A nanobody against an acyl-CoA thioesterase from Steroidobacter

The target was an acyl-CoA thioesterase from Steroidobacter, a member of a class of enzymes that hydrolyze acyl-CoA thioesters. The site combined loops with parts of helices and strands, and mixed nonpolar residues with arginines and acidic side chains. The binder was a nanobody of 112 residues, numbered here sequentially along its chain, as is the target.

Target sequence: MSDTAPTNPTSEGVVTYVGVVHGVDCDLMGHLNTARYAAMYDSATWSMLNKLGFRWRADAPLGWVDVRNVIEYEREVPVDSAVRIVTRVKRVGEKSMTLLHELQTGDPWQRNSTFEAVLVQFDNVRRCSTRIPDEHRAEISKYL

Starting nanobody sequence: EVQLVESGGGLVQAGGSLRLSCVASGITISSKYLAWYRQPPGNERDWVATIYKGDTDYADSVKGRFTVSRDNAKNTLYLQMNSLEPEDTATYYCWDYWYSIWGQGTLVTVSS

Predicted complex (target, then binder):
């Protein structure tokens, strides 16, 4: 067996959502509606945070807050489409990170939508943004 | 499993001193992001002090009176509290960033 060198997840991103578009997810034209895009992207963001090692507890003093969210809608997603979202880190700063999500359909997978999310590490007790410790910033950076 | 256990609380007169300890198991605290918080009776939890590597930071209300430090050999975080005031009465908790865990707390009561 060859050495099990780690896969490089940052060059291809992380699959953070997999699903099928159902009729209840669609507008009157049979395409994925705007509210459902947002819900799928929210699920992807939580999945990515967990992948990055943020161990959430109900009473945790630190968390992540969205400060800027931009969804681009490039190709309609019809009912019954199989979809996935692939997420990578676009940048990481002292107190913040930017996630870039891509919603894809088809075989091969092709881009239908993107979501750029700027997240700030926030101390809910101090009510201020906080510095991301270096070891956690290093973990986040693996997905650039 | 990772565990934090605080100790050293008690009753002290205003102007007095106490040293709180937070013993960690299941993790090595060297260079880690650790903090002290406190919860006054009937109130929400307040931040007290943070230590990360060689850097420390303090809430304005305790700055100059409290000192956070760690002893890597004993895997223990300390909070030295001097010039205690009745407003410092609270249950004191240590907290670990990486696992986002709390200790069970230690009660400090400062009598006037």
């Amino acid at each position: 067996m060859s050495d099990t060198a780690p896969t490089n997840p940052t060059s291809e991103g992380v699959v953070t959502y997999v699903g099928v578009v159902h009729g209840v997810d669609c507008d009157l034209m049979g395409h994925l509606n705007t509210a459902r895009y947002a819900a799928m992207y929210d699920s992807a963001t939580w999945s990515m945070l967990n992948k990055l090692g943020f161990r959430w507890r109900a009473d945790a003093p630190l968390g992540w807050v969205d400060v800027r969210n931009v969804i681009e809608y490039e190709r309609e997603v019809p009912v019954d489409s199989a979809v996935r979202i692939v997420t990578r880190v676009k940048r990481v700063g002292e107190k913040s990170m930017t996630l870039l999500h891509e919603l894809q359909t088809g075989d091969p997978w092709q881009r239908n939508s993107t979501f750029e999310a700027v997240l700030v590490q926030f101390d809910n007790v101090r009510r201020c943004s906080t510095r991301i410790p270096d070891e956690h910033r290093a973990e986040i950076s693996k997905y650039l | 499993e990772v565990q934090l256990v605080e100790s050293g609380g008690g009753l002290v007169q205003a102007g007095g001193s106490l040293r709180l300890s937070c013993v960690a198991s299941g993790i090595t605290i060297s260079s880690k992001y650790l903090a002290w918080y406190r919860q006054p009776p009937g109130n929400e939890r307040d931040w007290v002090a943070t230590i990360y590597k060689g850097d420390t930071d303090y809430a304005d209300s305790v700055k100059g009176r409290f000192t956070v430090s760690r002893d890597n050999a004993k895997n223990t975080l300390y909070l030295q509290m001097n010039s205690l005031e009745p407003e410092d009465t609270a249950t004191y908790y240590c907290w670990d960033y990486w696992y986002s865990i709390w200790g069970q707390g230690t009660l400090v009561t400062v009598s006037s």

All structures, and the effect of every substitution, were inferred by computation and not measured. Each round altered the best design so far, called the parent.

In the starting model, the binder's CDR1 and CDR2 met the target around Pro133, Asp134 and Glu135, with a further contact at Arg126. CDR3 stretched from the target's Arg57 and Leu62 to His136, while framework aromatics lay against its Pro61, Val125 and Arg126.

The first round made S100V in CDR3, and the predicted affinity came out behind the parent's. The binder's Ser100 had hydrogen-bonded through its backbone to the target's Arg57. Valine kept that bond and added contact with Arg55, Arg57 and Ala60 of the same loop, so the contacts did not explain the loss.

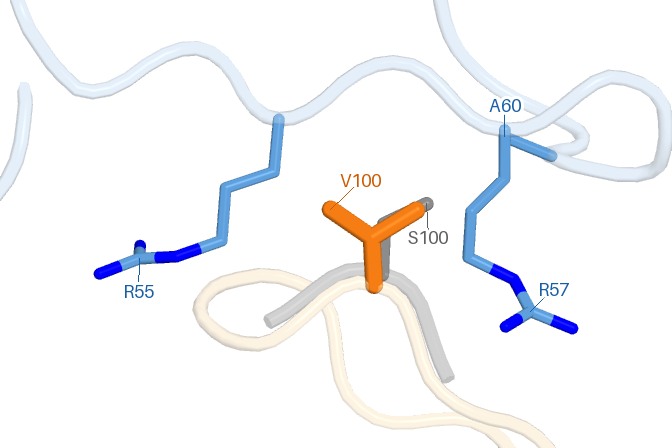
S100V beside the target's Arg55, Arg57 and Ala60, with the old side chain in gray, the new one in orange and target residues in blue. In every panel, a dashed line is a polar contact in that particular model; some don't hold up in repeat predictions, and the text doesn't count them.

Versus the parent, Y52F in CDR2 was predicted to bind far worse. The binder's Tyr52 had rested on the target's Pro133 and Glu135, hydrogen-bonding to Glu135 and to the backbone of Asp134. The variant could not be placed reliably on the target. Since phenylalanine lacks only the hydroxyl, those polar bonds were probably important in this parent.

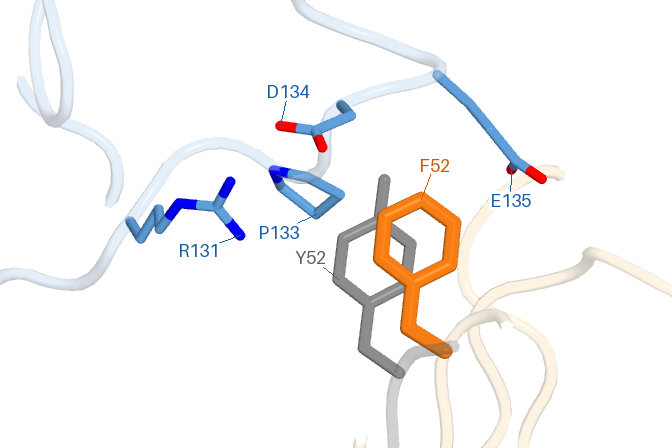
Y52F with the target's Arg131, Pro133, Asp134 and Glu135.

The next round tried Y99Q in CDR3, and modelled binding dropped. The binder's Tyr99 had only grazed the target's Arg55 and Arg57, and glutamine grazed Arg55 alone. So small a change in contact was a thin explanation, although the ring may have helped to shape the loop.

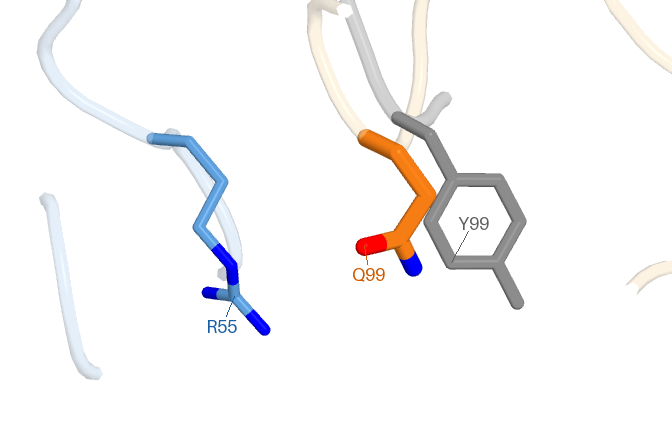
Y99Q with the target's Arg55.

With Y97E, also in CDR3, the predicted interaction was severely undermined. The binder's Tyr97 had lain against the target's Leu62, Gln121, Pro133 and His136, with hydrogen bonds to the glutamine and the histidine. No dependable complex emerged with glutamate. A carboxylate is costly to strip of water, and it was presumably a poor replacement for a ring between leucine and proline.

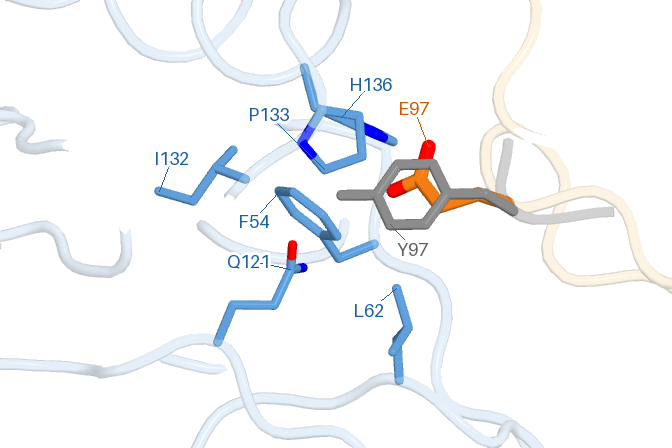
Y97E among the target's Leu62, Gln121, Pro133 and His136.

Given Y97H, computed binding fell steeply. Histidine offered a ring and hydrogen-bonding atoms in place of the binder's tyrosine, yet the arrangement of the complex became uncertain. Its smaller, more polar ring may have been unable to cover the target's Leu62 and Pro133.

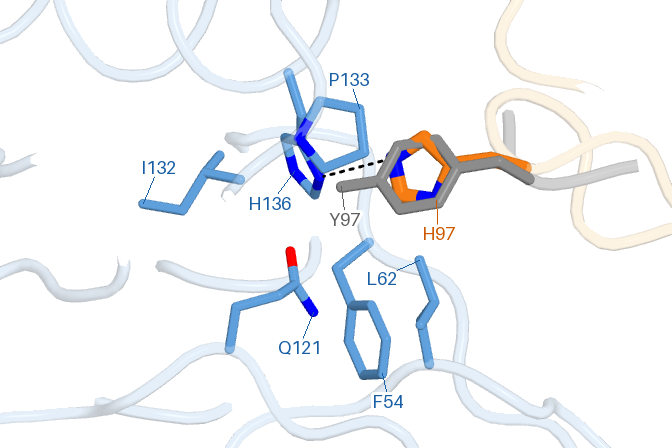
Y97H among the target's Leu62, Gln121, Pro133 and His136.

The expected affinity of the S100G variant came out far behind the parent's, and its position on the target was left unresolved. Glycine could in principle have kept the serine's backbone bond to the target's Arg57. Its greater flexibility may instead have loosened this part of CDR3.

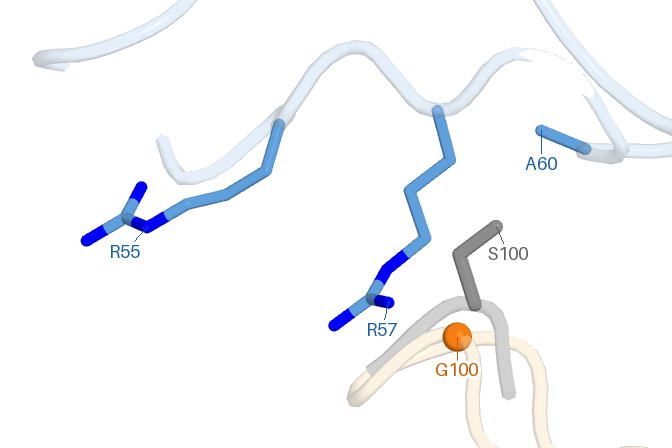
S100G with the target's Arg55, Arg57 and Ala60.

Compared with the parent, Y33P in CDR1 was predicted to bind much worse. The binder's Tyr33 had leaned on the target's Pro133, whereas the variant gave no trustworthy structure. Proline restricts the backbone and has no amide hydrogen to donate, and either property could have mattered as much as losing the ring.

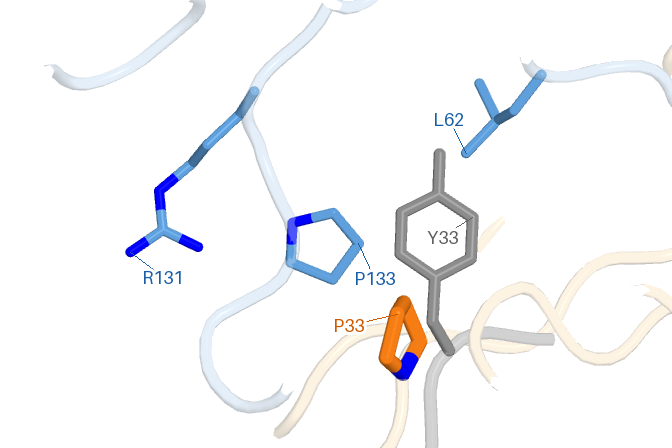
Y33P with the target's Leu62, Arg131 and Pro133.

When Y97D was tried, modelled binding dropped sharply, again without a well-defined complex. Like glutamate, aspartate put a charge where the binder's tyrosine had covered the target's Leu62 and Pro133, and it had even less nonpolar surface to offer them.

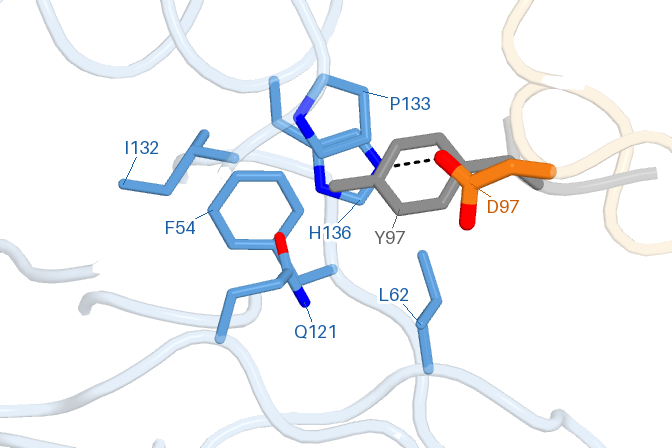
Y97D among the target's Leu62, Gln121, Pro133 and His136.

The substitution S100L greatly weakened the computed interaction. The serine's backbone bond to the target's Arg57 gave way to a complex too uncertain to interpret. Taken with valine, this suggested that aliphatic bulk at binder position 100 did not suit the neighboring target loop in this parent.

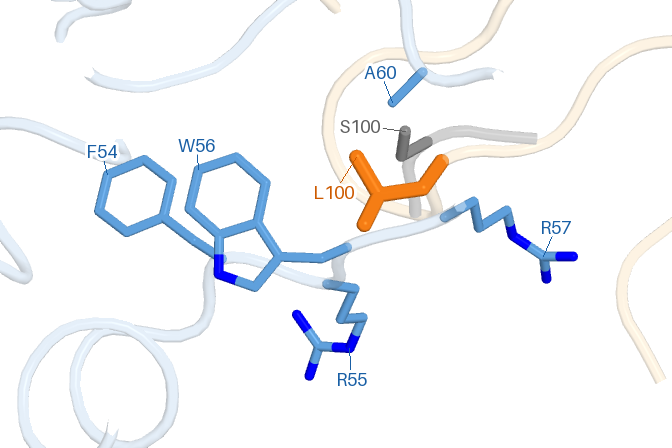
S100L, laid onto the parent's pose, with the target's Phe54, Arg55, Trp56, Arg57 and Ala60.

With D57E in CDR2, predicted binding rose, and the variant became the parent. Both the binder's aspartate and its replacement formed a salt bridge with the target's Arg126. Elsewhere, the binder's Tyr52 gained contact with the target's Arg131. The additional methylene may have let the charges pair while CDR2 settled a little differently.

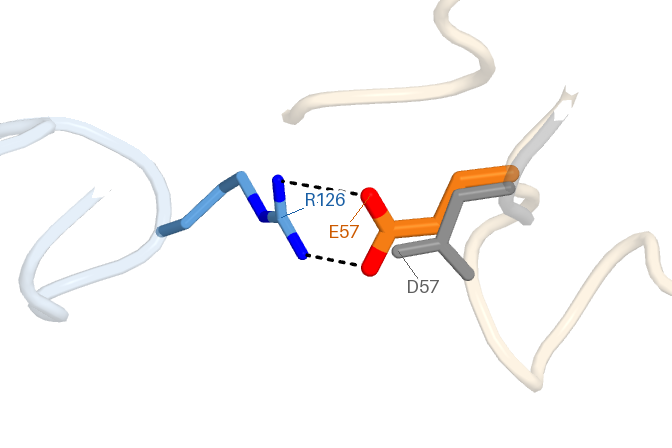
D57E with the target's Arg126.

The modelled affinity of the Y33D variant came out ahead of the parent's, and this substitution was also carried forward. Where the binder's tyrosine had only rested on the target's Pro133, aspartate touched both Pro133 and Asp134. It hydrogen-bonded to the backbone of Asp134 and Glu135, and its own backbone bonded to Glu135. These two target residues begin a helix, where exposed amide groups commonly welcome a carboxylate, which may have outweighed the repulsion from their acidic side chains.

The surrounding contacts shifted as well. The binder's Lys32 gained contact and a salt bridge with the target's Glu135, and its Trp95 reached Ala60. The binder's Tyr52 gave up its contact with Pro133 and both of its hydrogen bonds, so CDR1 had in effect taken over that polar role from CDR2.

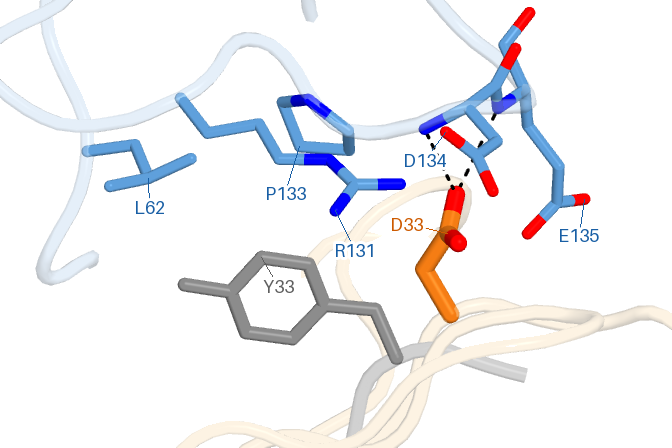
Y33D with the target's Pro133, Asp134 and Glu135.

Against this new parent, Y52E was predicted to bind far worse. The binder's Tyr52 now lay on the target's Arg131 and Asp134, and the glutamate variant found no convincing placement. Although a pairing with the arginine was conceivable, the substitution removed a ring and probably crowded more negative charge near the target's Asp134 and the binder's Asp33.

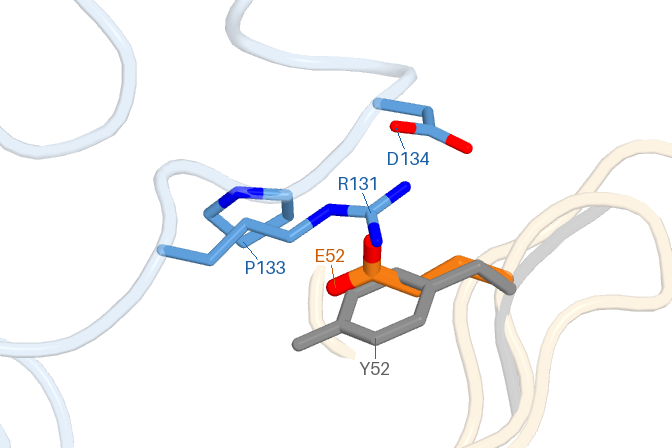
Y52E, laid onto the parent's pose, with the target's Arg131, Pro133 and Asp134.

A further round tried S100N, and computed binding dropped. In this parent the binder's Ser100 only brushed the target's Arg55 and Arg57. Asparagine restored the backbone bond to Arg57 and touched Arg57 and Ala60, while the binder's Trp95 exchanged the target's Ala60 for Leu62. As with valine, added contact did not bring a better prediction, and the reason was unclear.

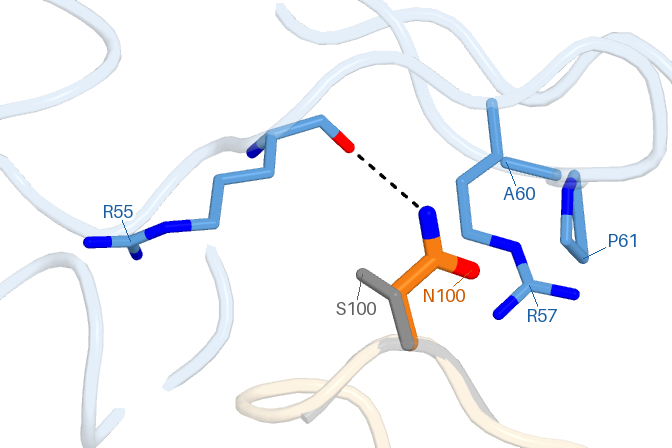
S100N with the target's Arg55, Arg57, Ala60 and Pro61.

With D33A, the expected interaction was heavily undermined. Alanine still touched the target's Pro133, but lost the contact with Asp134 and all the hydrogen bonds that the binder's Asp33 had made. Removing the nearby like charges did not compensate, which supported the inference that the aspartate's value lay in its hydrogen bonds.

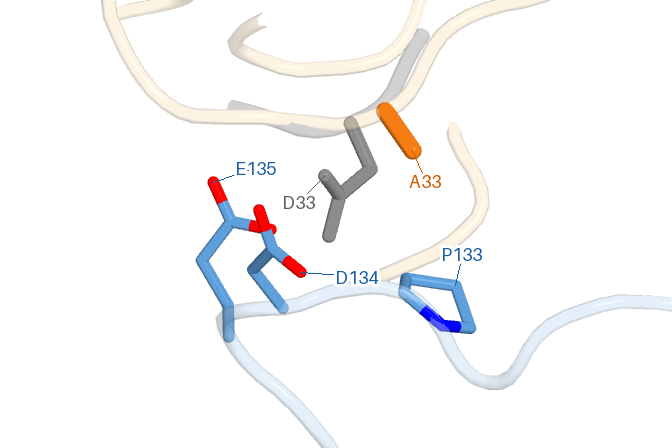
D33A with the target's Pro133, Asp134 and Glu135.

Given Y97F, predicted binding stayed about level, and the parent was retained. By this stage the binder's Tyr97 no longer showed its early hydrogen bonds and simply lay against the target's Leu62 and Pro133, as phenylalanine also did. Together with the earlier glutamate, histidine and aspartate variants, this pointed to the largely nonpolar six-membered ring as the useful feature.

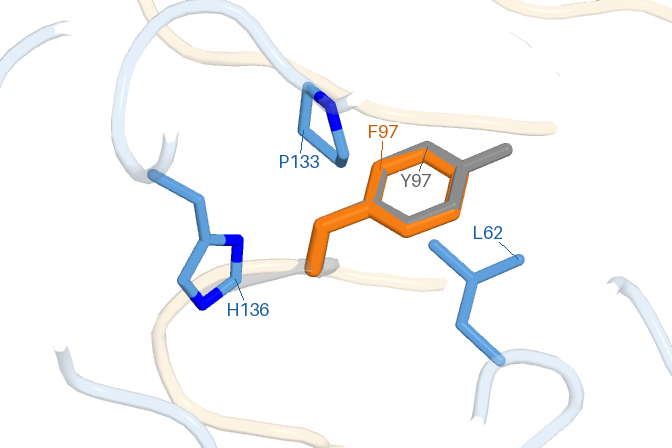
Y97F with the target's Leu62, Pro133 and His136.

The predicted affinity of the S100Y variant came out ahead, making it the parent. In place of the serine's glancing contact, the binder's Tyr100 spread across the target's Phe54, Arg55, Ala60 and Leu62. It hydrogen-bonded to the backbone of Arg55, and through its own backbone to Arg57. The binder's Trp98 also gained contact with the target's Leu52.

Valine and asparagine had made the Arg57 bond too, but neither had reached Phe54, Leu62 or the Arg55 backbone. A long, flat side chain with a polar tip may therefore have supplied what the smaller or aliphatic residues could not, although valine, glycine and leucine had been tested in an earlier parent.

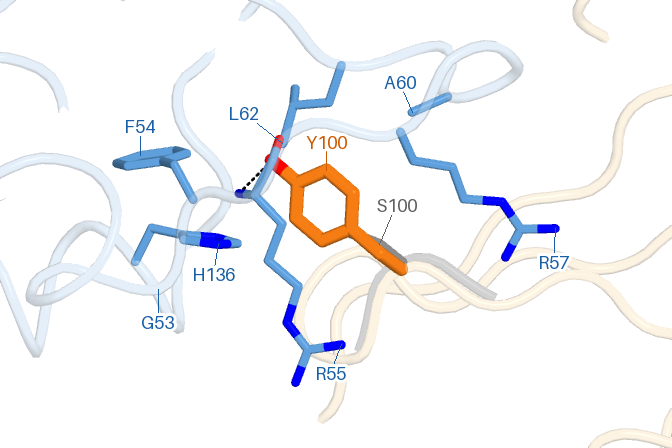
S100Y with the target's Phe54, Arg55, Arg57, Ala60 and Leu62.

Y52E was then made in the parent carrying Tyr100, and was again predicted to bind far worse. The tyrosine's contacts with the target's Arg131 and Asp134 were once more replaced by an ill-defined complex. The change in CDR3 evidently did not offset the loss of the ring or the added charge in CDR2.

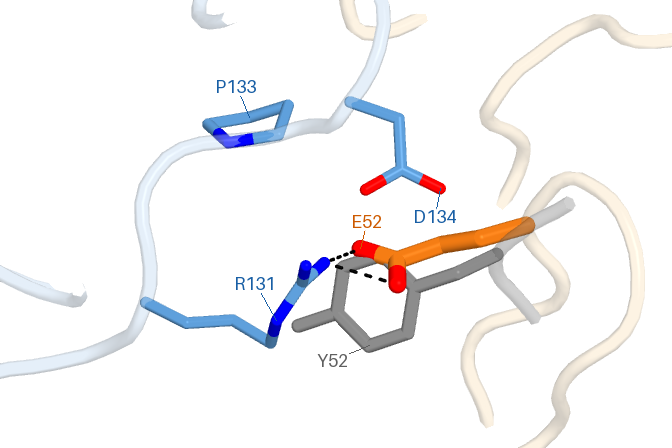
Y52E, laid onto the parent's pose, with the target's Arg131, Pro133 and Asp134.

When Y52H was tried, modelled binding held roughly steady, and the parent was kept. Histidine preserved the contact with the target's Arg131 but not that with Asp134. A polar ring thus seemed sufficient at binder position 52. This did not conflict with the phenylalanine result, obtained when Tyr52 still carried hydrogen bonds to the target.

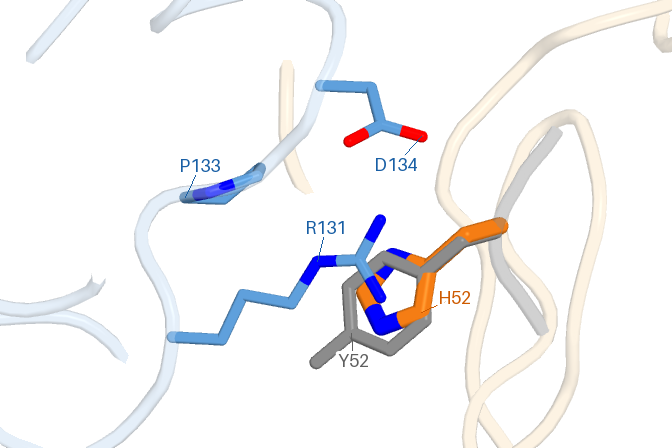
Y52H with the target's Arg131, Pro133 and Asp134.

The best design overall carried D57E, Y33D and S100Y. It was predicted to bind far better than the starting nanobody, and its interface was modelled with confidence.

Final nanobody sequence: EVQLVESGGGLVQAGGSLRLSCVASGITISSKDLAWYRQPPGNERDWVATIYKGDTEYADSVKGRFTVSRDNAKNTLYLQMNSLEPEDTATYYCWDYWYYIWGQGTLVTVSS

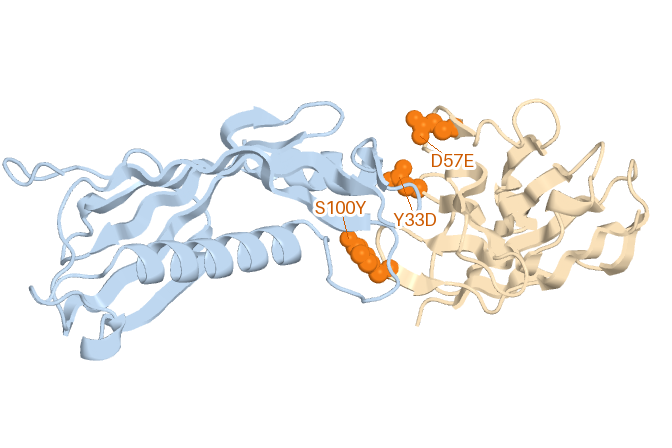
The final complex, with the target in pale blue, the binder in pale orange and the side chains that differ from the start as orange spheres.

At the target's Asp134 and Glu135, the predictions favored a short hydrogen-bond acceptor directed at the backbone, supplied by the binder's Asp33, with Lys32 pairing with the Glu135 side chain. Beside the target's Arg131 they favored tyrosine or histidine at binder position 52. Glutamate was preferred to aspartate at position 57, although its salt bridge to Arg126 was absent from the final model, which instead showed one between the binder's Asp55 and the target's Arg131.

Across the rest of the site, the predictions favored aromatic cover: tyrosine or phenylalanine at binder position 97 against the target's Leu62 and Pro133, and tyrosine at 100 against Phe54, Arg55, Ala60 and Leu62. Tyrosine was also preferred to glutamine at 99. The binder's Tyr37, Trp95 and Trp102 surrounded the target's Pro61, Trp47 met Arg126, and Trp98 spanned Leu52 to Glu139, though none of these was varied. The predictions disfavored acids or histidine at 97, glutamate at 52, phenylalanine at 52 while its hydroxyl was engaged, proline or alanine at 33, and glycine, valine, leucine or asparagine at 100.